Designing a minibinder for fungal non-histone chromosomal protein 6

The target is non-histone chromosomal protein 6: MPKAATKSKSGKGAKGGRKKDPNAPKRGLSAYMFFANEQRDNVREENPGISFGQVGKILGERWKALTDKQRAPYEAKAAADKKRYEDEKQAYNAQADGDDDSSS

Our starting binder is: MKERIERRLERALRRAIRNGWSFERFMEEIERIEREIEREVPEEEKEETMEFFEFQVDEAMDEFFAAEERRRRAQ

Predicted structure:
């Protein structure tokens, strides 16, 4: 079935089909989202047949139960992804601000 | 329907943050929304719609935990 990963779906027209620039950078993932993506399959294997909301509940409970040390790798991934987003956003804005005019 | 899901989850998140809901209370609202969507969605759209719902819940969860951390650090 269409996974969230078939976002192509989405990216373009699904978001209300407006002027969202398809070249605009996407927000970086948070530490929680890295954790949830990593653990979702495990939760489903341990709890066959539960609803999507119940998967989220278990993931959130596990996230809250982590120690600071256990969260650190996810925080590192999130920081790296935030930097990527910021770099892409800066490049995107420079292009939109007519940066070409100054270099040309 | 997808826009309705986004709005319902955003509203639930805003209320949770404003009222300081516990995680359990927040998840009760998420599960209530899920049941309503499952009843309203045509069977042929259900799988895609619920996958979209799952993605939106992940985003809402992220913001819920960020708000909890801000409150904790302000203590």

Every structure and outcome here is computed, and none has been tested by experiment.

Design 1. We begin with E48Q and F53A. Binder E48 has no lasting contact, and F53 only grazes the target's F52 and G53. The prediction flags little change in affinity. Q48 stays clear, while A53 and binder V57 settle against target F52, so the large ring seems dispensable. The starting sequence remains our baseline.

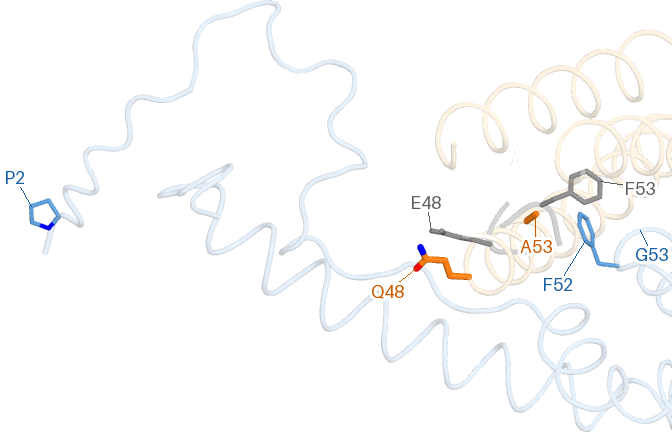
F53A and E48Q with target F52 and G53, showing old side chains in gray, new ones in orange and target residues in blue. These views use one predicted model apiece and draw its polar contacts as dashes; only those that persist from model to model count as bonds in the text.

Design 2. Next come E51L, D62F and F65Y. Binder E51 makes no stable contact, D62 hydrogen-bonds to target S30, and F65 lies against target Y32, G60, W63 and K64. This sequence is predicted to bind far more loosely, with no reliable placement on the target. Losing the hydrogen bond or crowding that aromatic patch could be responsible.

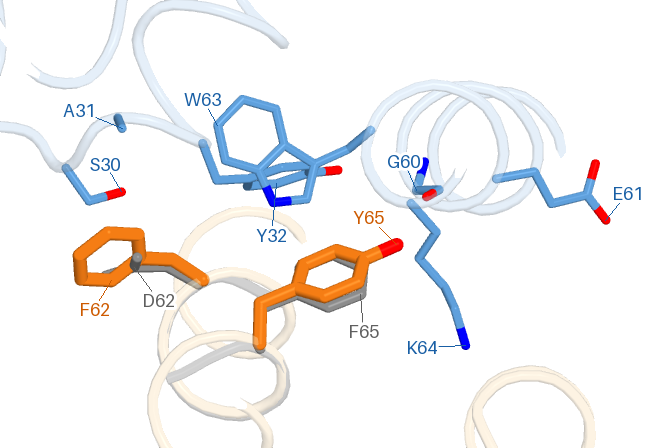
F65Y and D62F, overlaid on the earlier pose, near target S30, Y32 and W63.

Design 3. Now take E31Y and E34D. Binder E31 brushes target Q54 and K57, while E34 hydrogen-bonds to target S51 and the backbone of F52 and G53. Scoring suggests poorer binding. Y31 just skims Q54, and D34 holds only G53. Aspartate is one carbon shorter, and probably cannot span the same site.

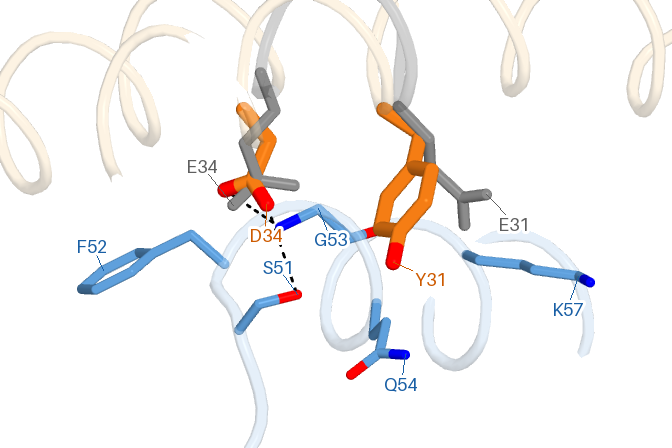
E34D and E31Y beside target S51, F52, G53 and Q54.

Design 4. Here E31Y, at that lightly touching position, joins F65E, which replaces the binder's ring against target Y32 and W63. The flag is for a large possible loss of affinity, and no dependable complex emerges. A carboxylate is likely a poor partner for those aromatics, though the tyrosine may contribute.

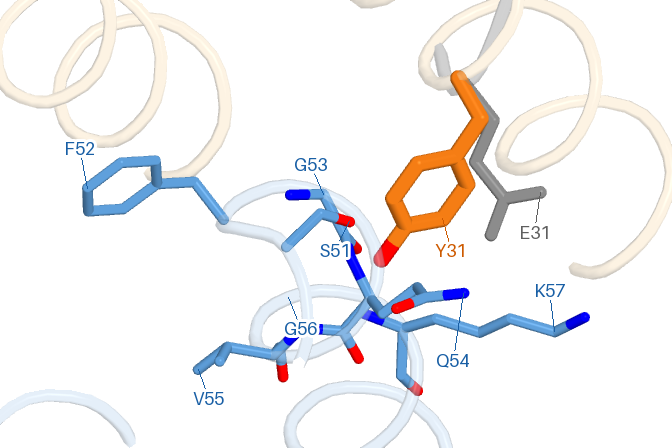
E31Y, overlaid on the earlier pose, near target Q54 and K57.

Design 5. We pair F23Y with F65K. Binder F23 rests on target K57, G60, E61 and K64, sharing G60 and K64 with F65. Predicted binding is much looser, and the pose is unresolved. Glycine leaves a helix surface open to flat rings, and making both side chains more polar may spoil that fit.

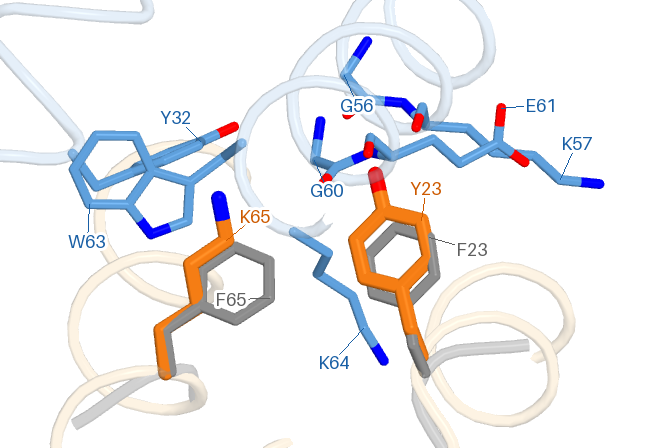
F23Y and F65K, overlaid on the earlier pose, around target G60, W63 and K64.

Design 6. Consider M27F and E59P. Binder M27 leans on target K57, and E59 scarcely reaches target M33. The calculation suggests weaker binding. F27 actually extends onto target G53 and G56, while P59 has no lasting contact. Proline may disturb the binder's third helix, and binder R72 also ends up near target R71, a like charge.

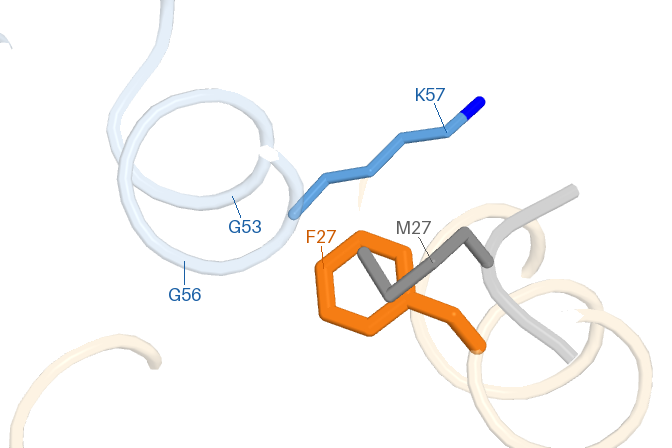
M27F against target G53, G56 and K57.

Design 7. E34V and F65V put valine in place of the binder's hydrogen bonder to target S51 and its ring on target W63. We flag a steep predicted drop in affinity, with no trustworthy pose. Valine's side chain can neither hydrogen-bond nor cover a ring's area, so either replacement could matter.

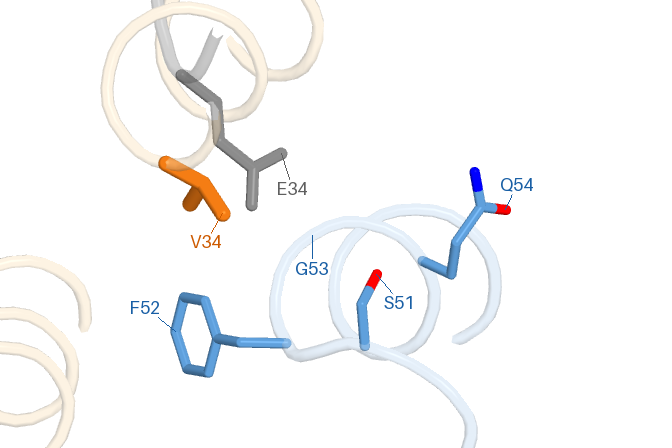
E34V near target S51, F52 and G53.

Design 8. The replacements are F23K, M50F and E59K. Binder F23 covers the target's K57 to K64 stretch, M50 contacts target F52, and E59 grazes target M33. This sequence is expected to bind far more loosely, and cannot be placed with confidence. Lysine at 23 plausibly repels the target's lysines, but it is not tested alone.

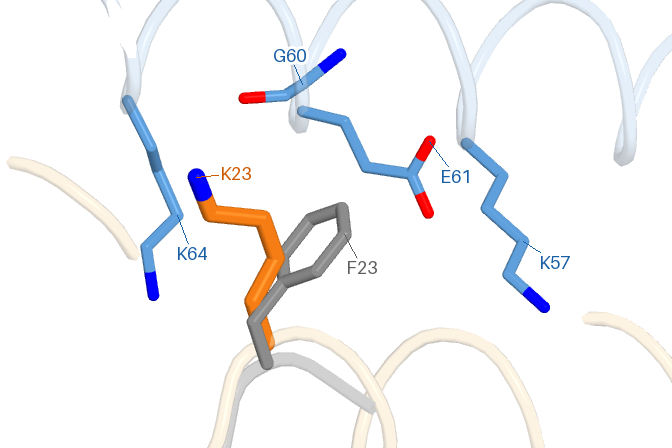
F23K, overlaid on the earlier pose, near target K57, G60, E61 and K64.

Design 9. We combine F23Y, at the ring over target G60, with E34K, at the glutamate bonded to target S51. Scoring points to much poorer binding, without a credible complex. Lysine cannot accept hydrogen bonds as glutamate does, which may explain it. The cost of tyrosine itself remains open.

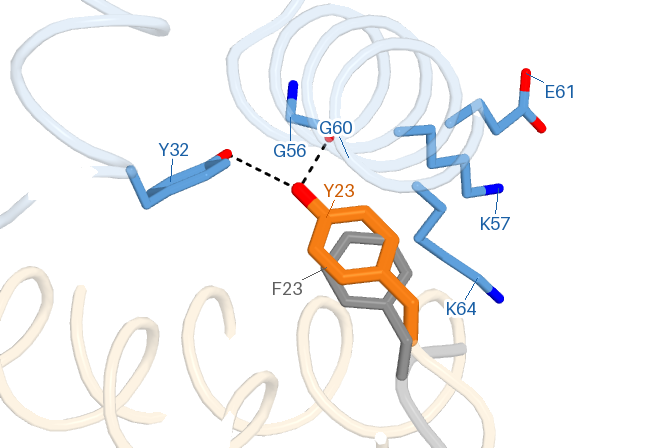
F23Y near target K57, G60 and K64.

Design 10. Now we try E31L and E51L, at binder glutamates that respectively brush target Q54 and K57 and make no stable contact. The flag is a possible affinity gain. L31 packs against target G53 and Q54, and L51 against target F52. Leucine probably buries surface that the charges left unused, and it favors helices. Both replacements enter the baseline, so E51L seems an unlikely culprit in design 2.

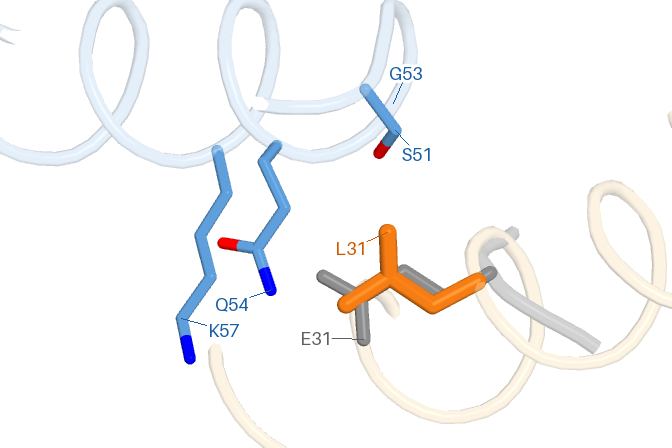
E31L beside target G53, Q54 and K57.

Design 11. On this baseline we make E34I and M50Y, where binder E34 bonds to target S51 through G53 and M50 meets target F52. The sequence is predicted to bind much more loosely. I34 touches F52 without the hydrogen bonds, and Y50 hardly reaches it. Binder L31 loses target Q54 and L51 loses F52, suggesting that this end of the interface shifts.

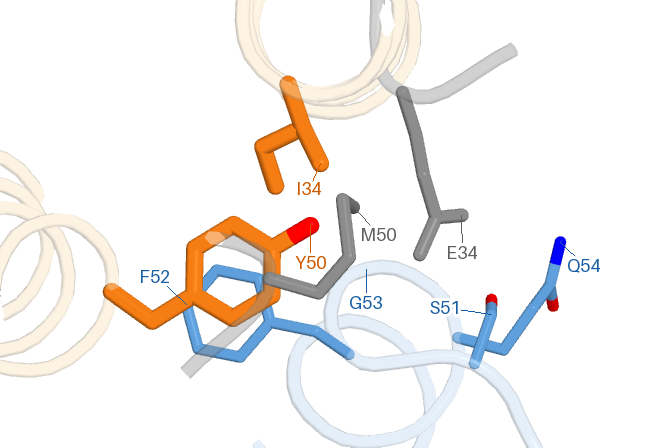
E34I and M50Y around target S51, F52 and G53.

Design 12. Next are E24D and F53W. Binder E24 has no persistent contact, and F53 skims target G53. Scoring suggests essentially unchanged binding, and we keep the baseline. D24 approaches the like-charged target E61, while W53 only brushes target F52 and G53. As with alanine, size at 53 appears to matter little.

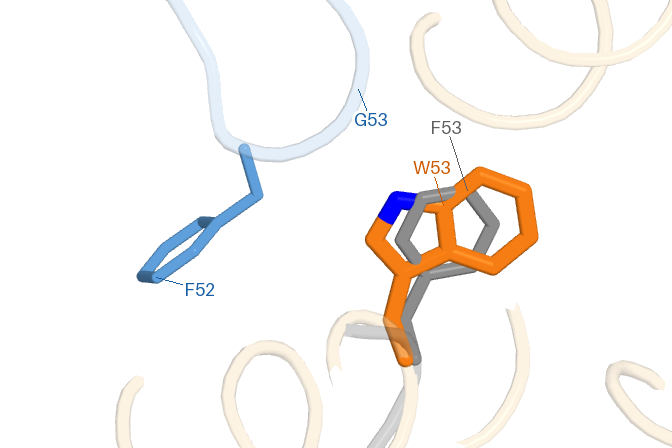
F53W near target F52 and G53, with the old binder overlaid on the new pose.

Design 13. Take F23E, E34H and D62V. Binder F23 covers target G60, E34 bonds to target S51, and D62 bonds to target S30 while touching M33. The model flags a large affinity loss and finds no convincing pose. A ring and both acidic contacts change together, so we cannot apportion the blame.

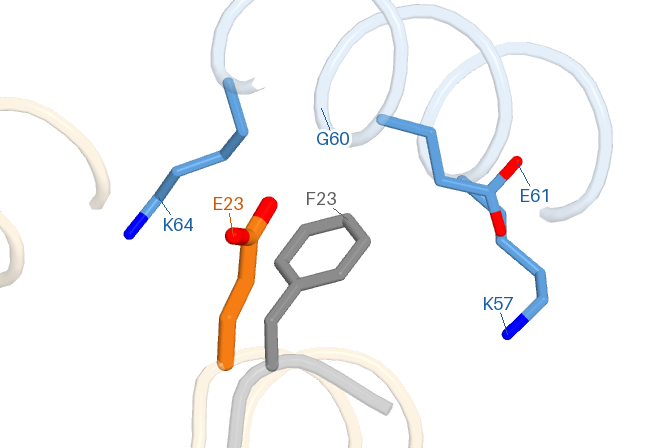
F23E near target K57, G60, E61 and K64.

Design 14. We turn to D58I and M61L. Binder D58 touches target M33 and forms a salt bridge with R40, while M61 rests on target Y32. Predicted binding is tighter. I58 packs against target Y32, M33, R40 and L59, with a backbone hydrogen bond to Y32, and L61 contacts target Y32 and G56. Binder F55 now meets R40 too. Filling this largely hydrophobic patch apparently outweighs the salt bridge, and both replacements join the baseline.

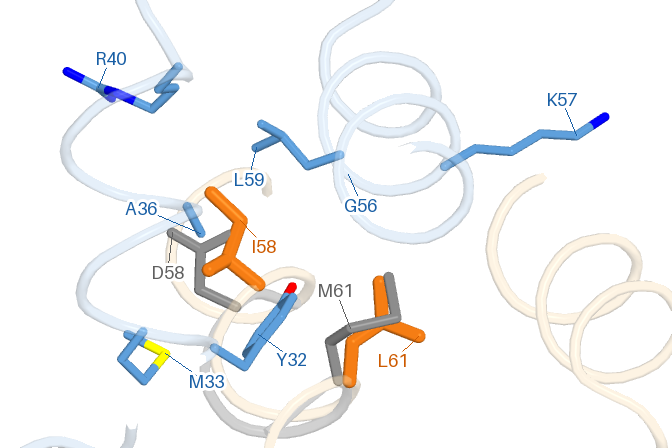
D58I and M61L among target Y32, M33, R40, G56 and L59.

Design 15. Here we have L31Y, E34D and M50Y. Binder L31 sits on target G53 and Q54, E34 bonds to S51 through G53, and M50 touches F52. Scoring suggests far poorer binding, with the placement uncertain. A shortened acid between bulkier neighbors probably fits this segment badly.

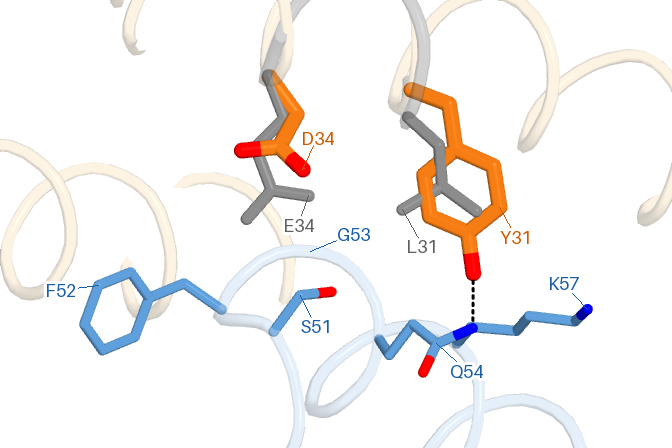
L31Y and E34D, overlaid or modelled near target S51, G53 and Q54.

Design 16. Now consider E44H, M50G and F55D. Binder E44 has no stable contact, M50 lies against target F52, and F55 against target R40. The flag is a possible gain in affinity. H44 stays clear, G50 barely meets F52, and D55 forms a salt bridge with R40. Restoring the charge pairing given up at 58 is a plausible reason, though the replacements are not separated. All three are kept.

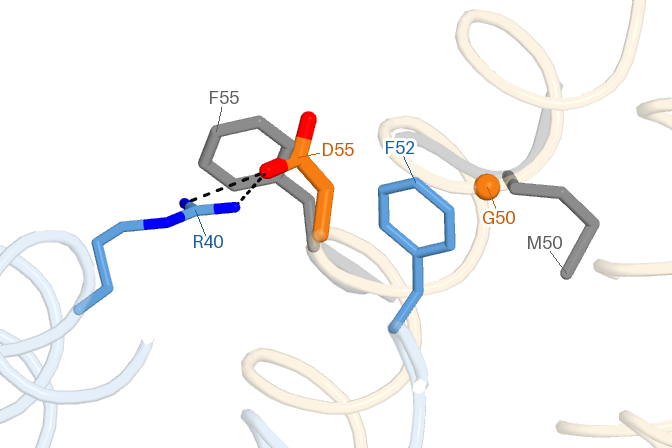
F55D and M50G with target R40 and F52.

Design 16 is the best overall, carrying E31L, E44H, M50G, E51L, F55D, D58I and M61L. It has a confidently modelled interface and is predicted to bind far better than the start: MKERIERRLERALRRAIRNGWSFERFMEEILRIEREIEREVPEHEKEETGLFFEDQVIEALDEFFAAEERRRRAQ

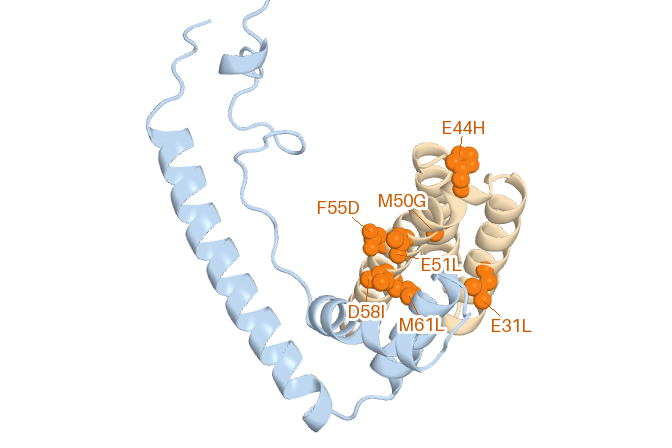
The whole final complex, with the target pale blue, the binder pale orange and side chains that differ from the start as orange spheres.

So what does this target want? The predictions favor a hydrophobic center, with binder I58 and L61 against target Y32, and phenylalanines at binder 23 and 65 over the target helix around G60. They favor leucines at binder 31 and 51, covering target G53, Q54 and F52, with M27 retained against target K57. Acids belong where they have partners: binder E34 at target S51 through G53, E54 at R40 and R44, D55 at R40, and D62 at S30.

They disfavor replacing binder F23, E34 or F65, putting aromatics at 31 or 50, and placing proline within the third helix. Each of those warnings comes from combined replacements, so the individual costs remain uncertain.